The surface covered by this minibinder belonged to Group-specific protein, a target from the Bacillus cereus group. It consisted mainly of helices and a connecting loop, where aromatic and aliphatic side chains lay among aspartates and glutamates. Nothing was tested at the bench: the structures and the changes in binding all came from computation.

The target's sequence was: MLYKNLNWTLQRSIRMCVRRTMVTLLNNADYRFLEEGVSIVTDSFVCQVVADMMEERSFQGWSQFDFEIDDVEMKELIQKIEHSMRKRNSTLKQRNYYRRLLIDLRLNEDIPTDYLYMKKRLREMQAVKKELKRKEMEKKPATFTEIQKLKKM

The 83-residue binder began as: NKDIIRELDEIERKVAKGKPVSKKRIDRFKKRVDKHGSNKFWKWVFKILILFLKPYAKNGANSKRMIRILKKLKKALRKYFPQ

In silico complex, binder last:
């Protein structure tokens, strides 16, 4: 029995597991391998997703059914999920935070409509801001400390 | 499915000790999967497992992730295909 012919509950269980696994892989990499307009779905990525799926609790429930899913169907499912993730609308909170980072870093760019690429840019800007703050404190350790004490009085 | 579970047990012991999983052992496992009347989902799962075992053929590694995967596969085989 082909994957697309499975009952809705089983299809949904597999799809949700794939989605969770993809999100975990992206978060663990801080979205570094994302590029705007370039698919993340390589054969290596598909294999990594499937390996992580084997660790999921719902995996045992699927094994009781005799169905077929091949590498092409799995890759197509993952590609559909990637496209859905990229089309997701950002929240107002995410957009406000993005704009704040642009102001802090004196950058002039639009907020990406690609949701996954927006998440990558947020992580990149956060890292730059943290590094700039660290460098500024190294350049002015004593004088900066004295000024801060005076301002708090 | 006793033969497949026994092969998975042996592979798990090699990984737990940080020993290589030899190409001969991987090939023997592959032959048993091919001969066994397991369903198409399980044949696909074992195909992917064999690909992930390939890096272990030359250099052993104690991998908690691989051990968890092997244990979960054995549990599922015992529960849904008791033989």
């Amino acid at each position: 029995m082909l994957y697309k012919n499975l009952n809705w509950t089983l299809q949904r269980s597999i799809r949700m597991c794939v989605r969770r696994t993809m999100v975990t892989l992206l978060n663990n990499a801080d979205y570094r391998f994302l590029e705007e307009g370039v698919s993340i779905v390589t054969d290596s990525f598909v294999c990594q997703v499937v390996a992580d799926m084997m660790e999921e609790r719902s995996f045992q429930g699927w094994s009781q059914f005799d169905f077929e899913i091949d590498d092409v169907e799995m890759k197509e499912l993952i590609q559909k999920i990637e496209h859905s993730m990229r089309k997701r609308n950002s929240t107002l909170k995410q957009r406000n935070y993005y704009r704040r980072l642009l102001i802090d870093l004196r950058l002039n760019e639009d907020i990406p409509t690609d949701y996954l690429y927006m998440k990558k840019r947020l992580r990149e800007m956060q890292a730059v801001k943290k590094e700039l703050k660290r460098k500024e404190m190294e350049k002015k350790p004593a004088t900066f400390t004295e000024i801060q004490k005076l301002k708090k009085m | 499915n006793k033969d497949i579970i026994r092969e998975l047990d042996e592979i798990e012991r090699k990984v737990a000790k940080g020993k290589p999983v030899s190409k001969k052992r991987i090939d023997r496992f592959k032959k048993r999967v091919d001969k066994h009347g397991s369903n198409k989902f399980w044949k696909w799962v074992f195909k992917i497992l064999i690909l992930f075992l390939k890096p272990y053929a030359k250099n052993g590694a104690n991998s908690k992730r691989m051990i968890r995967i092997l244990k979960k596969l054995k549990k599922a085989l015992r529960k849904y295909f008791p033989q």

This starting design had no reliable modelled position on the target. Each step made one swap in the parent, the best design up to that point, and was compared with it.

The first step, F41->L in the binder's third helix, left predicted binding about the same. Neither the aromatic ring nor the smaller leucine gave a dependable pose, so there were no contacts to interpret. The parent stayed.

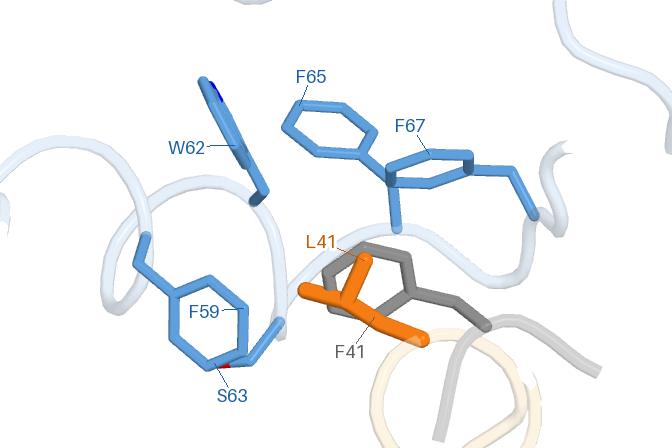
F41->L near target F59, W62 and F67, with the old side chain gray, the new one orange and target residues blue. Here and below, any dashes link polar atoms that lie close in one sampled model; the discussion ignores those that don't recur across predictions.

I69->T, in the binder's fourth helix, also made no appreciable difference to predicted affinity. Threonine kept the branched shape and added a polar hydroxyl, but the binder's placement remained uncertain, and the swap was dropped.

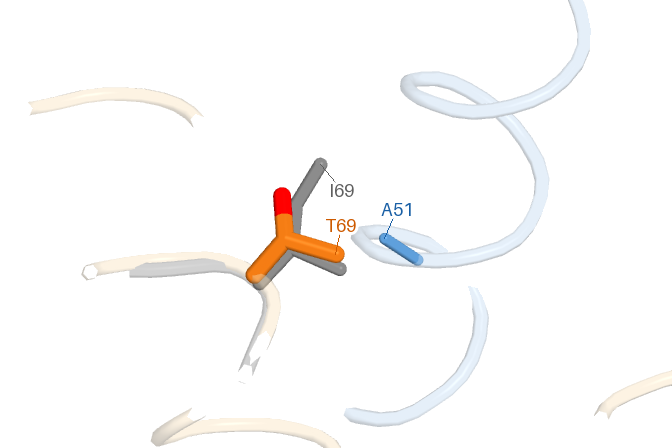
I69->T near target A51, with the old binder laid onto the new pose.

F52->K, back in the third helix, was predicted to leave binding much as it was. The lysine did take up a defined position, lying against target C47 and A51 and hydrogen-bonding to Q48. Those contacts brought no advantage over the parent, so phenylalanine stayed.

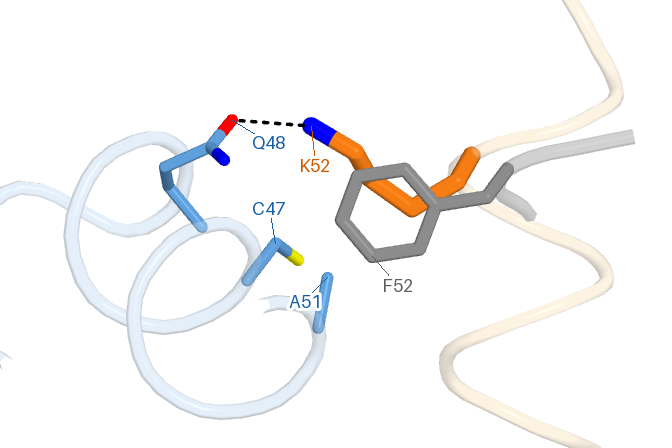
F52->K with target C47, Q48 and A51.

One residue earlier, L51->K gave a predicted gain. The binder now had a credible pose, although the lysine itself only grazed target C47. So faint a contact hardly explained the result; a positive charge may simply have suited this acidic surface. This design became the parent.

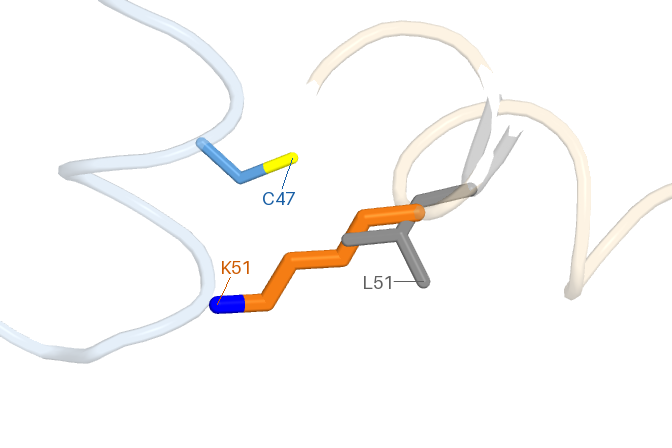
L51->K beside target C47.

K51->E was predicted to weaken binding. The light touch on target C47 disappeared, along with any trustworthy pose. Lysine had now outperformed both neutral leucine and negative glutamate, which supported the inference that charge mattered here, and it was retained.

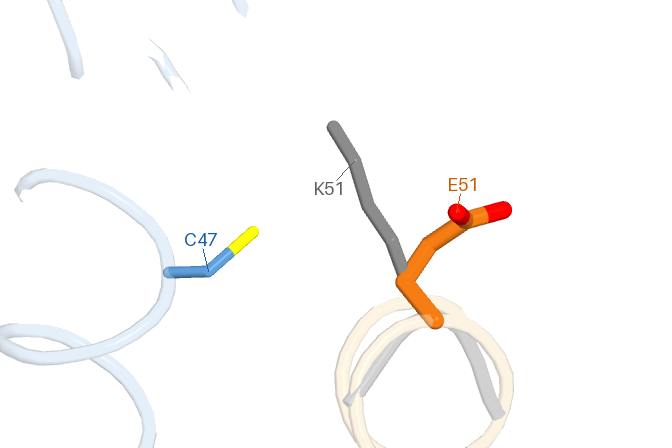
K51->E beside target C47.

With K47->S, in the same helix, expected affinity hardly moved. Serine gave up the lysine's salt bridge to target D71 and made no lasting contact of its own. Meanwhile, binder W44 gained a hydrogen bond to D71, and binder K40 a salt bridge to target E68, perhaps making up the difference. The parent was unchanged.

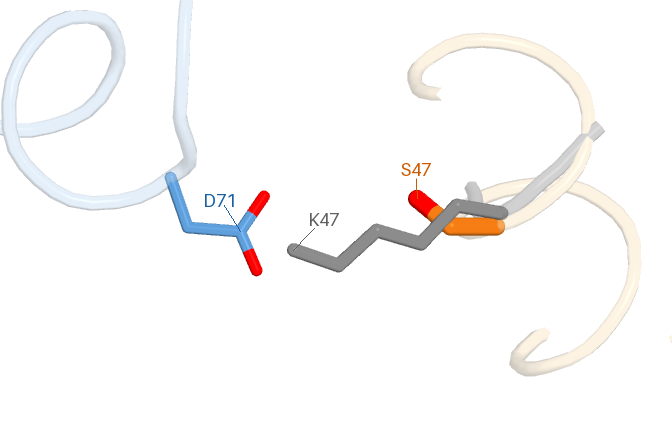
K47->S with target D71.

K40->R, near the start of that helix, was likewise neutral for predicted binding. Lysine had rested against target D66 and E68, with a backbone hydrogen bond to D66. Arginine kept these, reached target M1 and F67, and formed a salt bridge with D66. However, binder K47 lost its bridge to target D71, so the changes may have cancelled out. Lysine stayed.

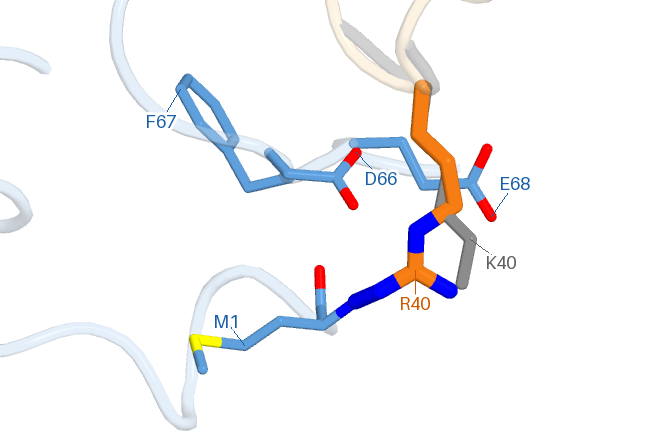
K40->R among target M1, D66, F67 and E68.

F41->W produced no clear change in modelled affinity. Both rings nestled against target F59, W62, S63 and F67, and both residues joined F67 through a hydrogen bond between backbones. The site apparently had room for tryptophan but offered it no new partners, and the swap was not kept.

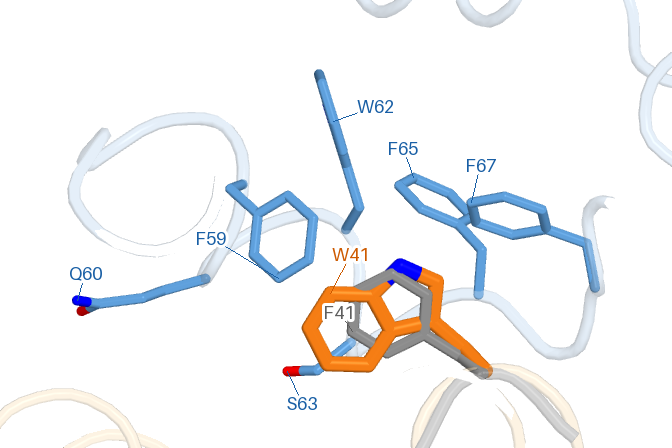
F41->W among target F59, W62, S63 and F67.

I69->V was expected to enhance affinity. The binder's isoleucine had lain against target A51, M54 and E55; the pose now shifted, placing valine against C47, Q48 and A51. Binder W42, V45 and I48 found new hydrophobic partners, while the last two left target M54. A smaller nonpolar side chain probably let the helices settle differently. The similarly sized threonine had not helped, but it was polar and had been tried before there was a settled pose. Valine was carried forward.

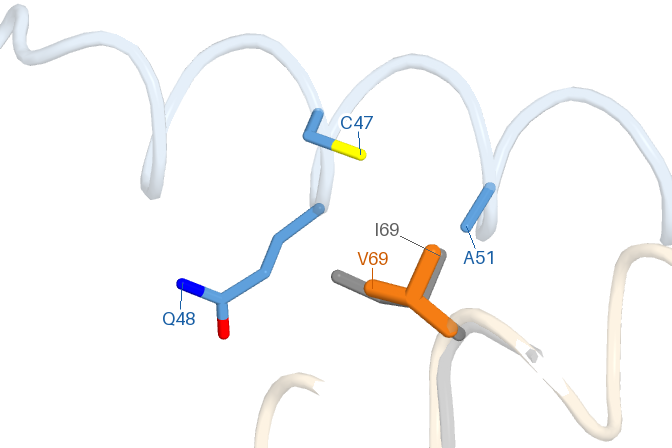
I69->V with target C47, Q48 and A51, the old binder laid onto the new pose.

K72->R, in the fourth helix, brought a predicted loss. Lysine had formed salt bridges with both target D52 and E55, whereas arginine held only D52. Binder K75 picked up E55, evidently without making good the loss. The charge was the same, so lysine's shape probably fitted better between the two acids, and it remained.

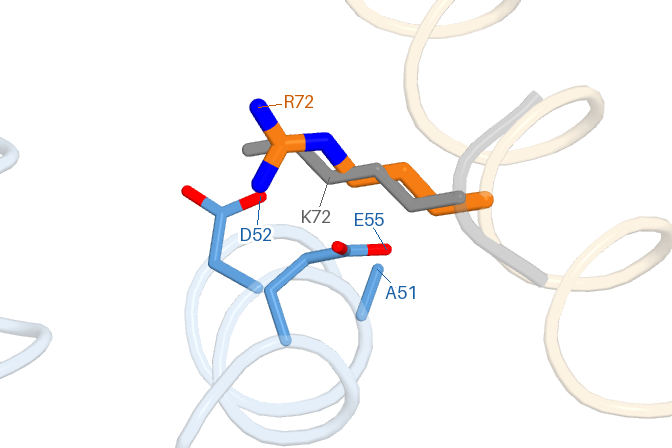
K72->R with target A51, D52 and E55.

N39->H, in the loop before the binder's third helix, was predicted to weaken binding sharply. Asparagine had hydrogen-bonded to the backbone of target S63 and leaned on D66. Histidine bonded to the backbone of F65 and D66 instead, while binder I48, F52 and V69 each lost a packing contact. The bulkier ring may have disturbed the seating of both helices. The swap was rejected.

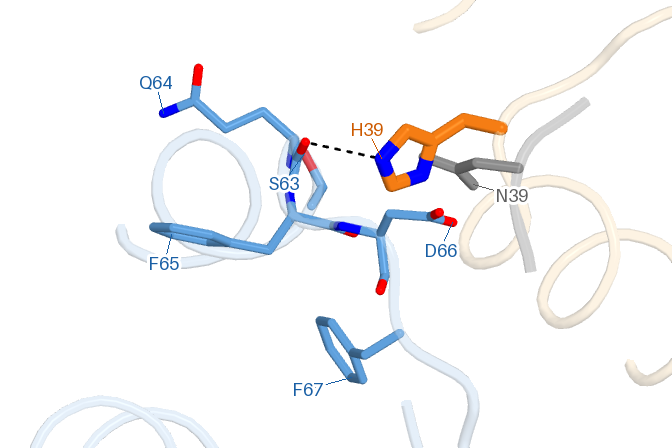
N39->H beside target S63, F65 and D66.

A predicted gain came from W44->F, in the third helix. Tryptophan had touched target V50, I69 and M74 and hydrogen-bonded to the backbone of that isoleucine. Phenylalanine could not make this bond, but it kept the packing and added target D70 and D71, while binder I48 also reached D71. The smaller ring seemed to fit well enough to outweigh the missing bond, and it entered the parent.

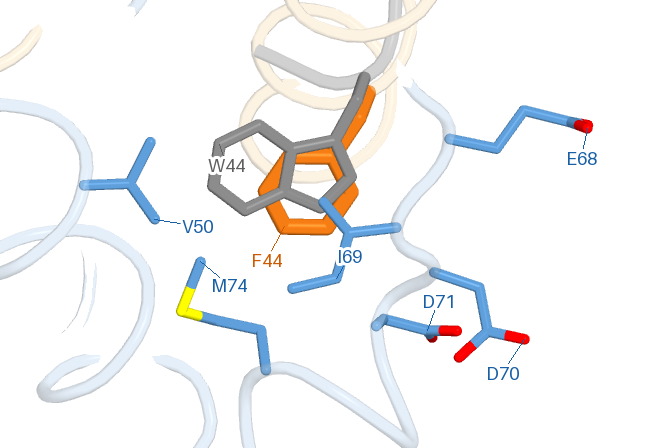
W44->F among target V50, I69, D70, D71 and M74.

A76->H, in the fourth helix, was expected to reduce affinity. Alanine had sat against target M54. Histidine added a hydrogen bond to that residue's backbone and reached F59 and Q60, but binder F41, I48 and V69 each lost a partner. The larger side chain perhaps won its local contacts at the expense of the wider fit, and alanine was kept.

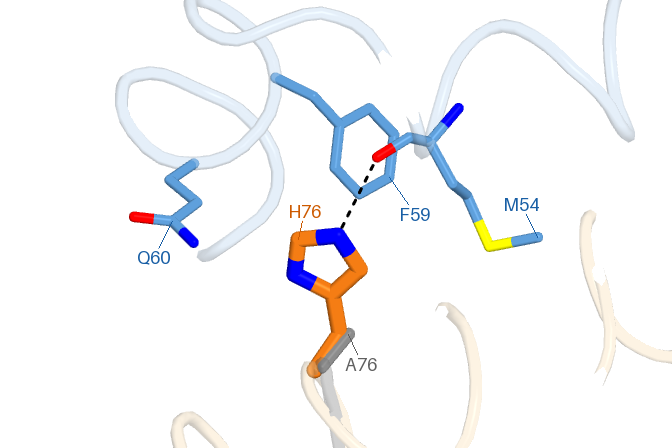
A76->H with target M54, F59 and Q60, the old binder laid onto the new pose.

About a turn earlier, L73->F was predicted to strengthen binding. Leucine had met only target M54, whereas phenylalanine spanned C47, A51 and M54. Binder V45 also regained target M54 and F59, although a few contacts went, including the salt bridge from binder K40 to target E68. The broad ring plausibly covered this nonpolar helix face more fully, and the design became the parent.

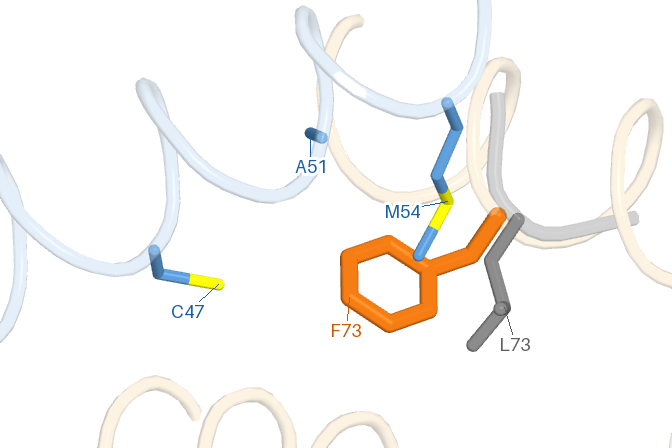
L73->F against target C47, A51 and M54.

For K40->Q, the result was a predicted loss. Glutamine kept both the backbone hydrogen bond to target D66 and the packing on E68, though binder N39, F41 and V45 each lost a contact. Since arginine had been tolerated here, a positive charge near the two acids probably helped even without a steady salt bridge. Lysine was retained.

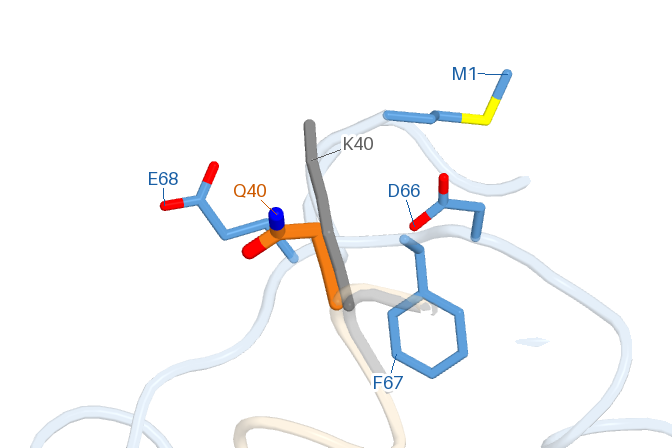
K40->Q near target D66 and E68.

Y80->F, in the fourth helix, had no clear effect on predicted affinity. Either ring lay against target F59 and Q60, suggesting that the hydroxyl contributed little. Other contacts were reshuffled without net benefit, and tyrosine stayed.

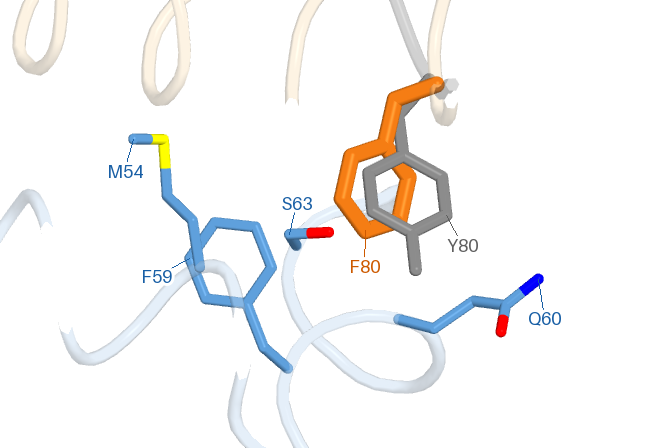
Y80->F against target F59 and Q60.

The best design overall therefore carried L51->K + I69->V + W44->F + L73->F. It had a confidently modelled interface and was predicted to bind far better than the starting design.

Its sequence was: NKDIIRELDEIERKVAKGKPVSKKRIDRFKKRVDKHGSNKFWKFVFKILIKFLKPYAKNGANSKRMIRVLKKFKKALRKYFPQ

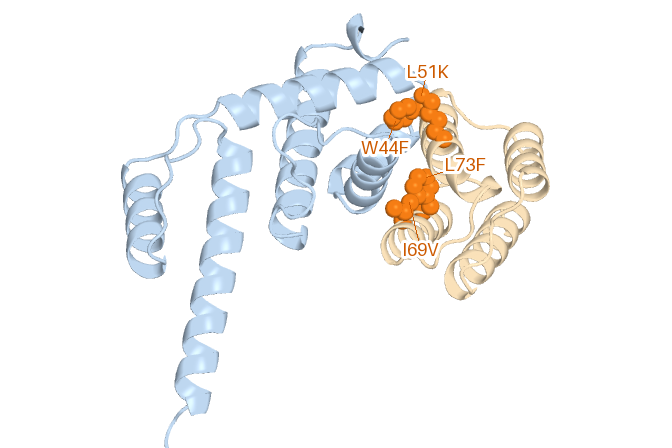
The whole final complex, with the target pale blue, the binder pale orange and the side chains that differ from the start as orange spheres.

So what did this target want from a binder? The predictions favored a nonpolar core on the third and fourth helices, with each side chain sized to its site. Binder F41 lay against target F59, W62 and F67, and binder F73 covered target C47, A51 and M54, with binder W42, V45, I48, F52 and Y80 adding further packing. Aromatic bulk helped at binder position 73, while smaller residues did better elsewhere: phenylalanine over tryptophan at 44, valine over isoleucine at 69, and alanine over histidine at 76.

Around that core, the predictions favored positive charge facing the target's acids. Binder K40 sat beside target D66 and E68, and binder K72 bridged target D52 and E55. Binder K51 ended in a salt bridge to target D71, as did the more dispensable K47. In the binder's loop, the compact amide of N39 held the target's backbone at S63 and F65.

The changes to avoid, by these predictions, were histidine at binder position 39 above all, histidine at 76, an acid at 51, loss of charge at 40, and arginine at 72. Extra contacts at one residue were a poor guide unless the rest of the interface held together.